The target was a restriction endonuclease from Cytophagales, or possibly one domain of it: MAKKYQRAEDLSNKLNKFLSGLTGENKDYYSQIMPDEIIQLKAALANINNILTLKTTIAFASWLSHAICLTPDEYKLLINQVEETKPNTNGYDIELPDKQIIAEIKSIVPINNGNYYGAAQRNSILDDARKLVSGKKRVCDTKSYFKFIGILDLGEQTDQAITKLMKPAKNIRTEERFRIERHQMVERLEIAPDQFALTDLSTERIYLKKVKIE

The starting design was a 91-residue minibinder: GEFYFDFDFFLDFDIDDEELDELFEYFIYKLKEFFEEHPEGGEEAQKKLQKLQKEMREMLAEFFKENPQYSDEIRAFAMEQLELLFRLFRR

The two are predicted to dock like this:
């Protein structure tokens, strides 16, 4: 009898392997951990995500600086802005109003065998796209802004995850408005060119720039 | 803080179905929309939330009714994940 894939078993193995490595104690964490406790564990590990986000943001800022030829003083101001921004502030991750540039940064790792963004990750990317279009408190009107989403680049797995993100939603059980809004955001997405002049870009697009960190 | 949930930590693609995954993308979209529209809460918001949650449970149940190829274990896991999602949004 061939053993079929069992989700609980797979997730148990992954969680137990991770926590056993972290704690040095080999035990069945999956069976013992309550849903509220795993939520709290994910929150406690948020600092790892913040480190990835900072590194991804700095990598994007470095690329942007070279792409639009910022002076060393302008680059220092951008980096200081990034370093001084507290997590979860109500603004864009990059705001350069004198260049009319806004960006959001996604330091996410594809899951489900490393080839897909999960449902929450996809919501987060598309929600960032929506907010780049609709505005935030400090930048209420974004029509004249060049818009970017900087994405952590893990190579082929990120490429595959982006490709699948851009496919149309297929499930007709969802509301048509959801599918239409999702399609509208995906249509705005375009892979950023490696080099460009700002005059060659459109403020109607949202440019995905994959950035590598060290 | 911000909503922080990686639902796909618990949902693996070996038994995956893009339609099931898209349902959860939609559920998260609707819950985020609801809480953006009701930032202060209240009794009317709570009643609307309960109605929305009931509709989501019915959608997931109907999905599995029309897709009998999914095992009982997958159905139970998906329903458990939906309840976890609701708990994450209870604030």
């Amino acid at each position: 009898m061939a053993k079929k894939y069992q989700r609980a078993e797979d997730l148990s193995n992954k969680l137990n392997k991770f926590l056993s490595g972290l704690t040095g104690e080999n035990k069945d964490y999956y069976s013992q951990i309550m849903p509220d406790e795993i939520i709290q564990l994910k929150a406690a590990l948020a600092n790892i995500n913040n480190i990835l986000t900072l590194k991804t943001t700095i990598a994007f800022a470095s690329w942007l600086s070279h792409a639009i030829c910022l002076t060393p003083d302008e680059y220092k101001l951008l980096i200081n802005q990034v370093e001084e921004t507290k997590p979860n502030t109500n603004g864009y991750d990059i705001e350069l109003p004198d260049k009319q540039i806004i960006a959001e940064i996604k330091s996410i790792v594809p899951i489900n065998n490393g080839n897909y963004y999960g449902a929450a990750q996809r919501n987060s990317i598309l929600d960032d796209a929506r907010k780049l279009v609709s505005g935030k408190k400090r930048v209420c009107d974004t029509k004249s802004y060049f818009k970017f989403i900087g994405i952590l680049d893990l190579g082929e797995q990120t490429d595959q995850a982006i490709t699948k993100l851009m496919k149309p939603a297929k499930n007709i059980r969802t509301e048509e408005r959801f599918r239409i809004e999702r399609h509208q955001m995906v249509e705005r997405l375009e892979i950023a060119p490696d080099q460009f002049a700002l005059t060659d870009l459109s403020t109607e697009r949202i440019y995905l720039k994959k950035v590598k960190i060290e | 803080g911000e909503f922080y949930f990686d639902f796909d930590f618990f949902l693996d693609f070996d038994i995956d179905d893009e339609e099931l995954d898209e349902l959860f993308e939609y559920f998260i979209y609707k819950l985020k929309e609801f809480f953006e529209e009701h930032p202060e809460g209240g009794e009317e918001a709570q009643k609307k939330l309960q109605k929305l949650q009931k509709e989501m449970r019915e959608m997931l149940a109907e999905f599995f009714k029309e897709n009998p190829q999914y095992s009982d274990e997958i159905r139970a896991f998906a329903m458990e994940q939906l309840e976890l999602l609701f708990r994450l949004f209870r604030r």

The site was largely helical and rich in basic side chains. Binder helix 1 lay across target A119, N123 and F178, with its acidic residues facing target R122, K170, R177 and R182, while the binder's N-terminal loop ran past target I111 and N112. Every structure and binding verdict here came from computation rather than experiment. Each step mutated the template, meaning the best design so far.

## Step 1: F9I and F13V

Relative to the template, F9I with F13V did not alter the predicted association. Both sat in the binder's loop. Position 9 had no lasting target contact before or after, and position 13 went from grazing target N112 to grazing N112 and Y116. Neither ring seemed to contribute much, and the template stayed.

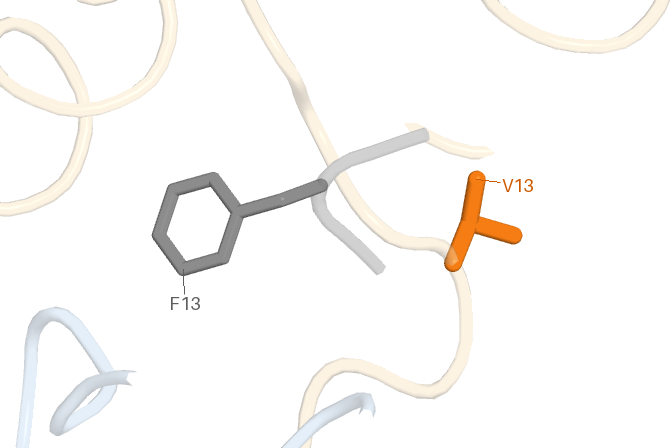
F13V, with the old side chain in gray overlaid on the new pose and the new one in orange; target residues, blue elsewhere, were too distant to draw. Throughout, dashed lines are the polar contacts of just the one model drawn; the text follows the consensus of the predictions, so the two can differ.

## Step 2: F24G

The thing to know about F24G was that it weakened the modelled interaction. This helix 1 position only brushed target A119 either way. Binder D14 gained a hydrogen bond to target N113, but binder Y29 lost its backbone hydrogen bond to target N123. Glycine may have loosened the helix, and it was not kept.

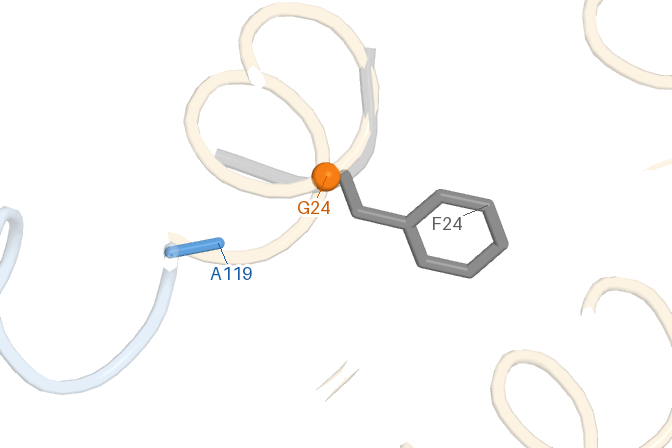
F24G beside target A119.

## Step 3: R87N

Predicted affinity for the R87N variant stayed about the same. Neither side chain engaged the target steadily from this spot in helix 3, which probably explained the indifference, although the pose moved. The template kept R87.

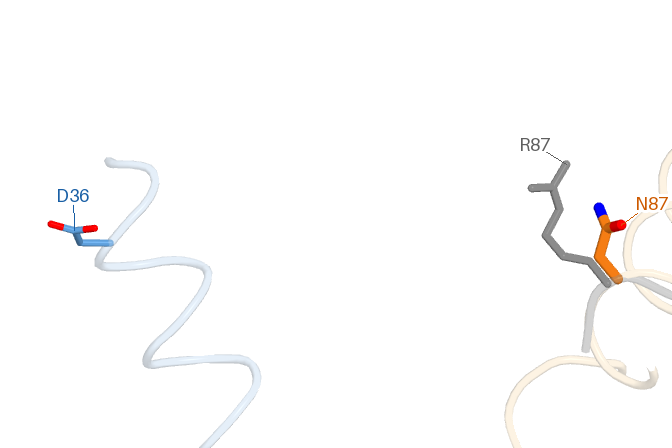
R87N with target D36.

## Step 4: F13L

According to the prediction, F13L made the binder no better or worse at holding the target. Leucine rested against target Y5, whereas phenylalanine had skimmed target N112. The new loop contact brought no evident benefit, so F13 stayed.

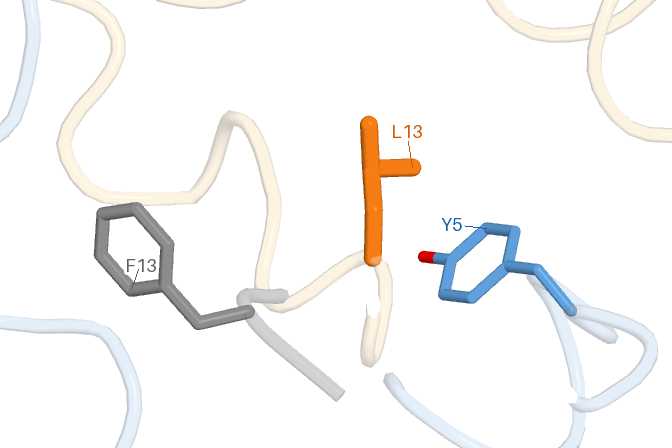
F13L and target Y5, with the old binder overlaid on the new pose.

## Step 5: L11T and E25Q

L11T with E25Q was probably a far worse binder, going by the model. The variant could not be placed reliably, so its contacts were unknown. In the template, loop residue L11 had made a backbone hydrogen bond to target N112, and E25 in helix 1 had formed salt bridges with target R122 and R182. Neutralizing E25 was a plausible cause, but this step could not separate the mutations. Both were dropped.

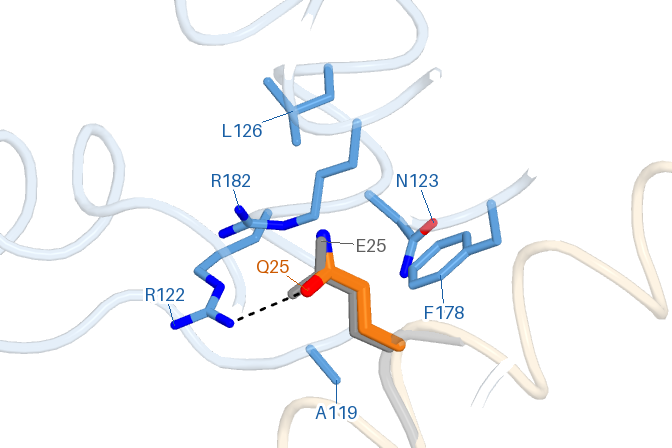
E25Q among target A119, R122, N123, L126, F178 and R182.

## Step 6: E66P

Compared with the template, E66P left the computed association about where it was. Helix 2 traded its salt bridge with target R173 for a glancing touch, and the pose moved. Binder D14 met target N112, while binder K30 stopped packing against target E175. The bridge looked dispensable, but proline offered no gain and was not kept.

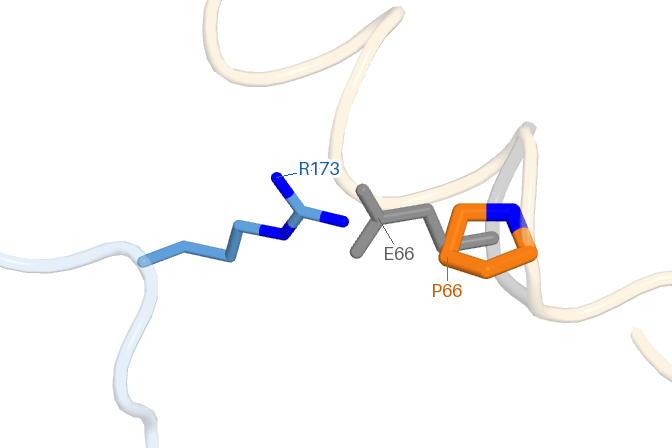
E66P near target R173, with the old binder overlaid on the new pose.

## Step 7: F7Y

The main point about F7Y was that it strengthened the predicted interaction. Phenylalanine in this loop had hardly reached target A120, whereas tyrosine lay against A120, N123, S124 and D127. Its hydroxyl probably suited that polar patch.

As the pose adjusted, binder D14 met target N112, binder I15 made a backbone hydrogen bond to target Y116, and binder Y29 reached target R130. Binder E22 lost its packing against target K170. This variant became the template.

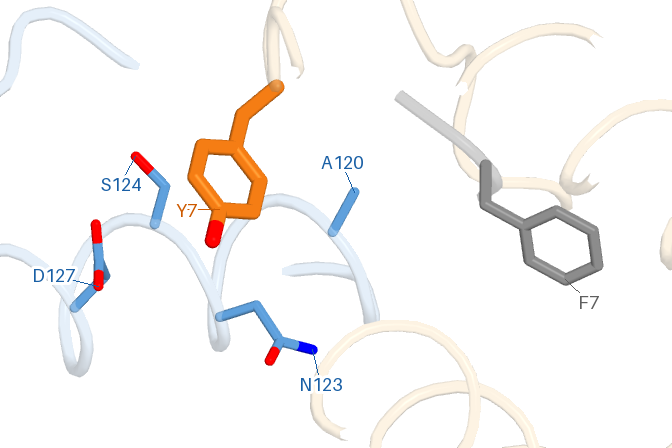
F7Y with target A120, N123, S124 and D127, the old binder overlaid on the new pose.

## Step 8: E22Y

Predicted affinity for the E22Y variant went down. From helix 1, glutamate had hydrogen-bonded to the backbone of target K170 and N171. Tyrosine instead bonded to the backbone of target K164 and leaned on R122, A169, I172 and R182.

In the altered pose, binder E18 gained a salt bridge with target K167, but binder I15 and E19 lost their backbone hydrogen bonds. The bulky ring apparently disrupted a better arrangement along the target loop, and E22 stayed.

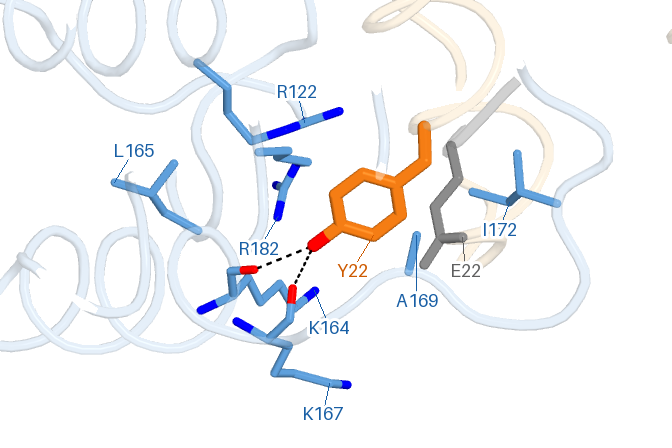
E22Y amid target residues including R122, K164, A169, I172 and R182.

## Step 9: D12E and K32R

In the model, D12E with K32R held the target about as well as the template did. Loop residue D12 had hydrogen-bonded to the backbone of target A119, A120 and Q121, while E12 found no stable partner. In helix 1, R32 preserved the lysine's salt bridge with target D127 and avoided its close approach to target K131. The contacts did not show why losing the loop bonds cost so little. Neither mutation was kept.

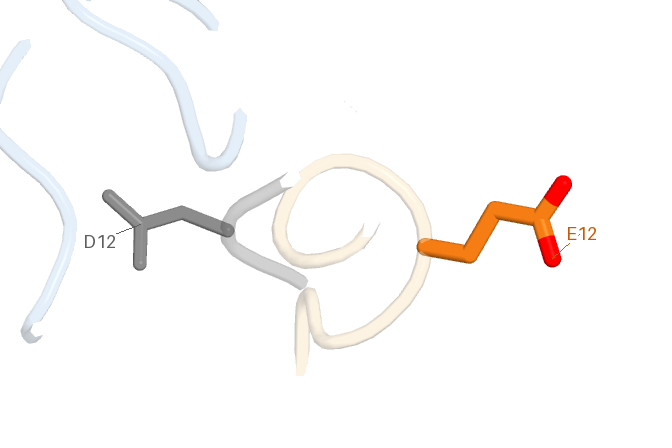
D12E, with the old binder overlaid on the new pose and no target residue near enough to draw.

## Step 10: E25D

The computed verdict on E25D was a much worse binder. Aspartate kept the salt bridges with target R122 and R182, still touched F178 and added a hydrogen bond to N123. However, it lost the packing against target A119, R122 and R182, and binder Y29 came away from target R130. Charge alone seemed insufficient without glutamate's extra methylene, so E25 stayed.

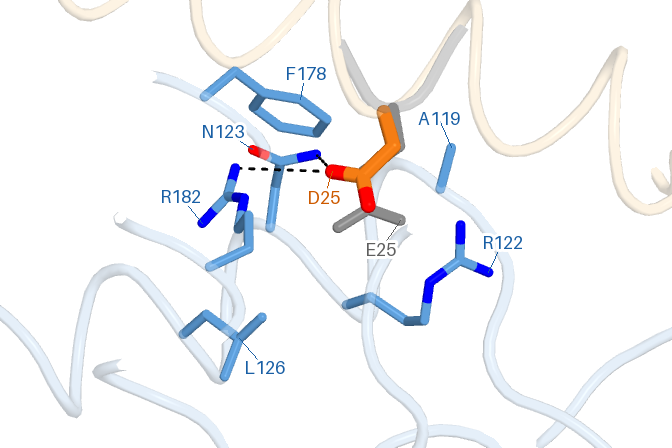
E25D among target A119, R122, N123, L126, F178 and R182.

## Step 11: Y7L

Relative to the template, Y7L weakened the predicted association. Leucine merely grazed target A120, giving up N123, S124 and D127. The contacts of binder D14 and I15 went too, as did the salt bridge from binder K32 to target D127. New contacts with target A46 and K4 did not make up for it. Like phenylalanine, leucine lacked the polar tip this patch seemed to favor, and Y7 was retained.

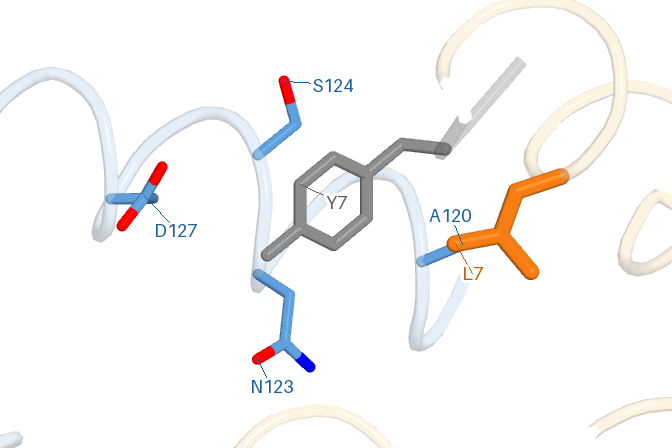
Y7L facing target A120, N123, S124 and D127.

## Step 12: Y29W and E55K

The thing to know about Y29W with E55K was that the pair strengthened the modelled interaction. In helix 1, tyrosine had touched target R130 and F178 and hydrogen-bonded to R177 and E181. Tryptophan spread across target R177, F178 and E181, keeping a hydrogen bond to E181. Position 55 in helix 2 had no persistent contact in either form.

Elsewhere, binder E22 regained its packing against target K170, binder E36 formed a salt bridge with target R130, and binder F77 met target M1, while binder K30 lost packing against target E175. The broader indole was the likelier contributor, but neither mutation was tested alone. Both entered the template.

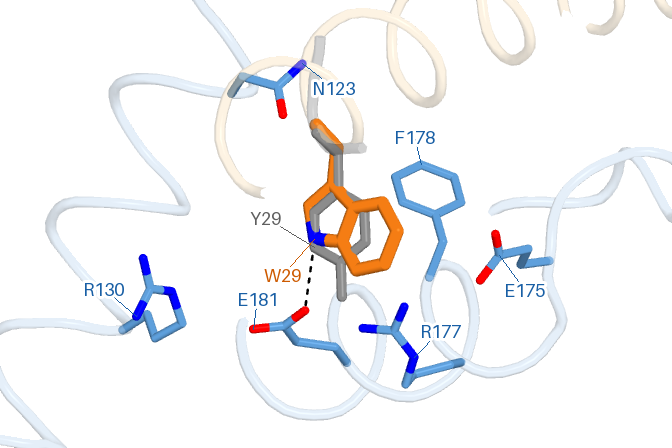
Y29W with target N123, R130, E175, R177, F178 and E181.

## Step 13: E25N

Predicted affinity for the E25N variant fell steeply. Asparagine hydrogen-bonded to target N123 and touched F178, but the salt bridges with R122 and R182 vanished. The pose moved, bringing binder E18 and E19 against target K170 and pulling binder Y7 off target N123, S124 and D127. Being short and neutral, asparagine presumably failed on both reach and charge. It was discarded.

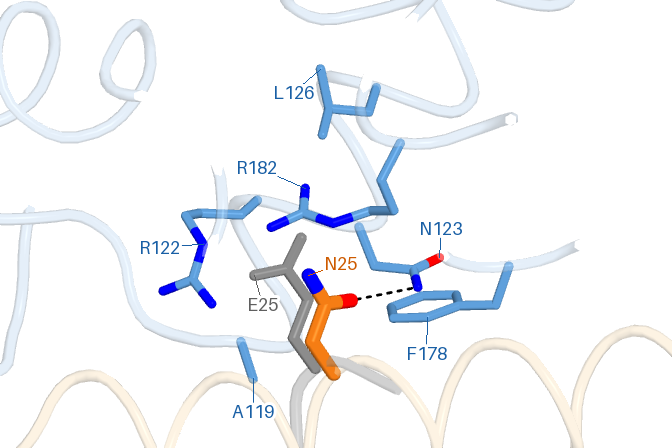
E25N among target A119, R122, N123, L126, F178 and R182.

## Step 14: D12E and E19D

According to the prediction, D12E with E19D made no real difference to the binder's hold. In this template D12 touched only target I111. E12 added packing against target G118 and A120, plus hydrogen bonds to the backbone of A119, A120 and Q121. In helix 1, D19 kept the backbone hydrogen bond to target N171, while binder F77 left target M1. As in step 9, the bonds at position 12 seemed to matter little, and the template stood.

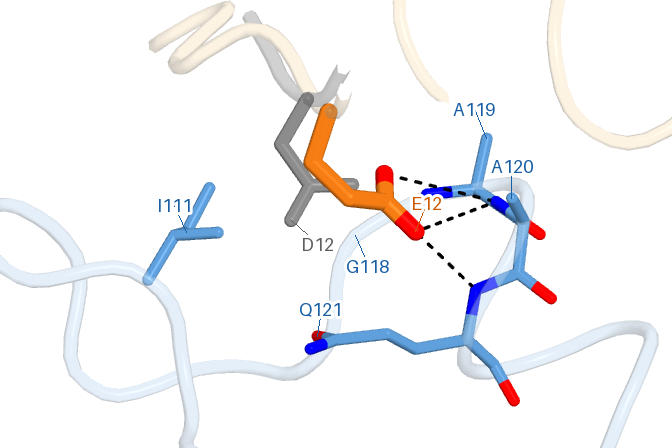
D12E beside target I111, G118, A119, A120 and Q121.

## Step 15: D14L and I28Y

D14L with I28Y was predicted to be a far worse binder. No trustworthy placement emerged, so only the old contacts offered clues. Loop residue D14 had rested on target N112, and I28 in helix 1 had fitted against target A119, A120 and N123. Tyrosine may have been too large there, though D14L could also have been responsible. Neither was kept.

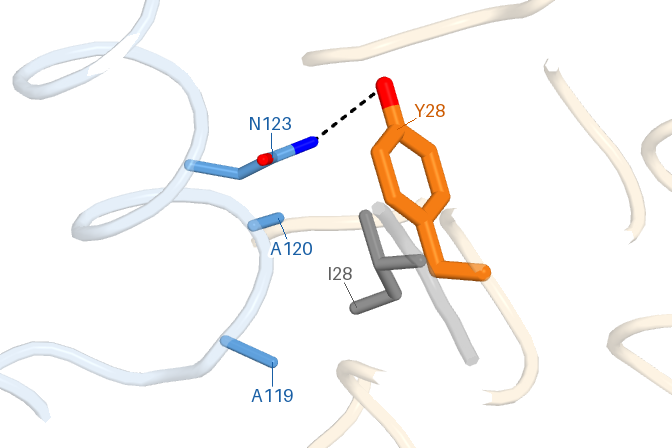
I28Y with target A119, A120 and N123.

## The final design and what the target favored

The best design came from step 12 and carried F7Y, Y29W and E55K. It had a confidently modelled interface and was predicted to bind far better than the start.

Final sequence: GEFYFDYDFFLDFDIDDEELDELFEYFIWKLKEFFEEHPEGGEEAQKKLQKLQKKMREMLAEFFKENPQYSDEIRAFAMEQLELLFRLFRR

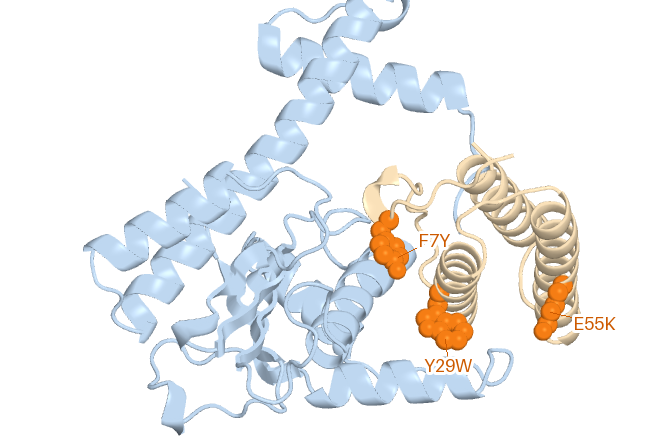
The final complex, with the target in pale blue, the binder in pale orange and the side chains changed from the start as orange spheres.

The predictions favored an interface built on binder helix 1. Position 25 needed glutamate, apparently for both its charge and its reach toward target R122 and R182. Glutamate also suited position 22, against the backbone of target K170 and N171. Tyrosine at loop position 7 did best beside target N123, S124 and D127, and it hydrogen-bonded to D127 in the final model. Tryptophan at 29, over target R177, F178 and E181, and isoleucine at 28 also looked favorable, though the evidence for both came from paired mutations.

The predictions argued against shortening or neutralizing binder E25, and against glycine at 24, tyrosine at 22, leucine at 7, or D14L combined with I28Y. The mutations tried at binder positions 9, 12, 13, 19, 32, 66 and 87 made little predicted difference.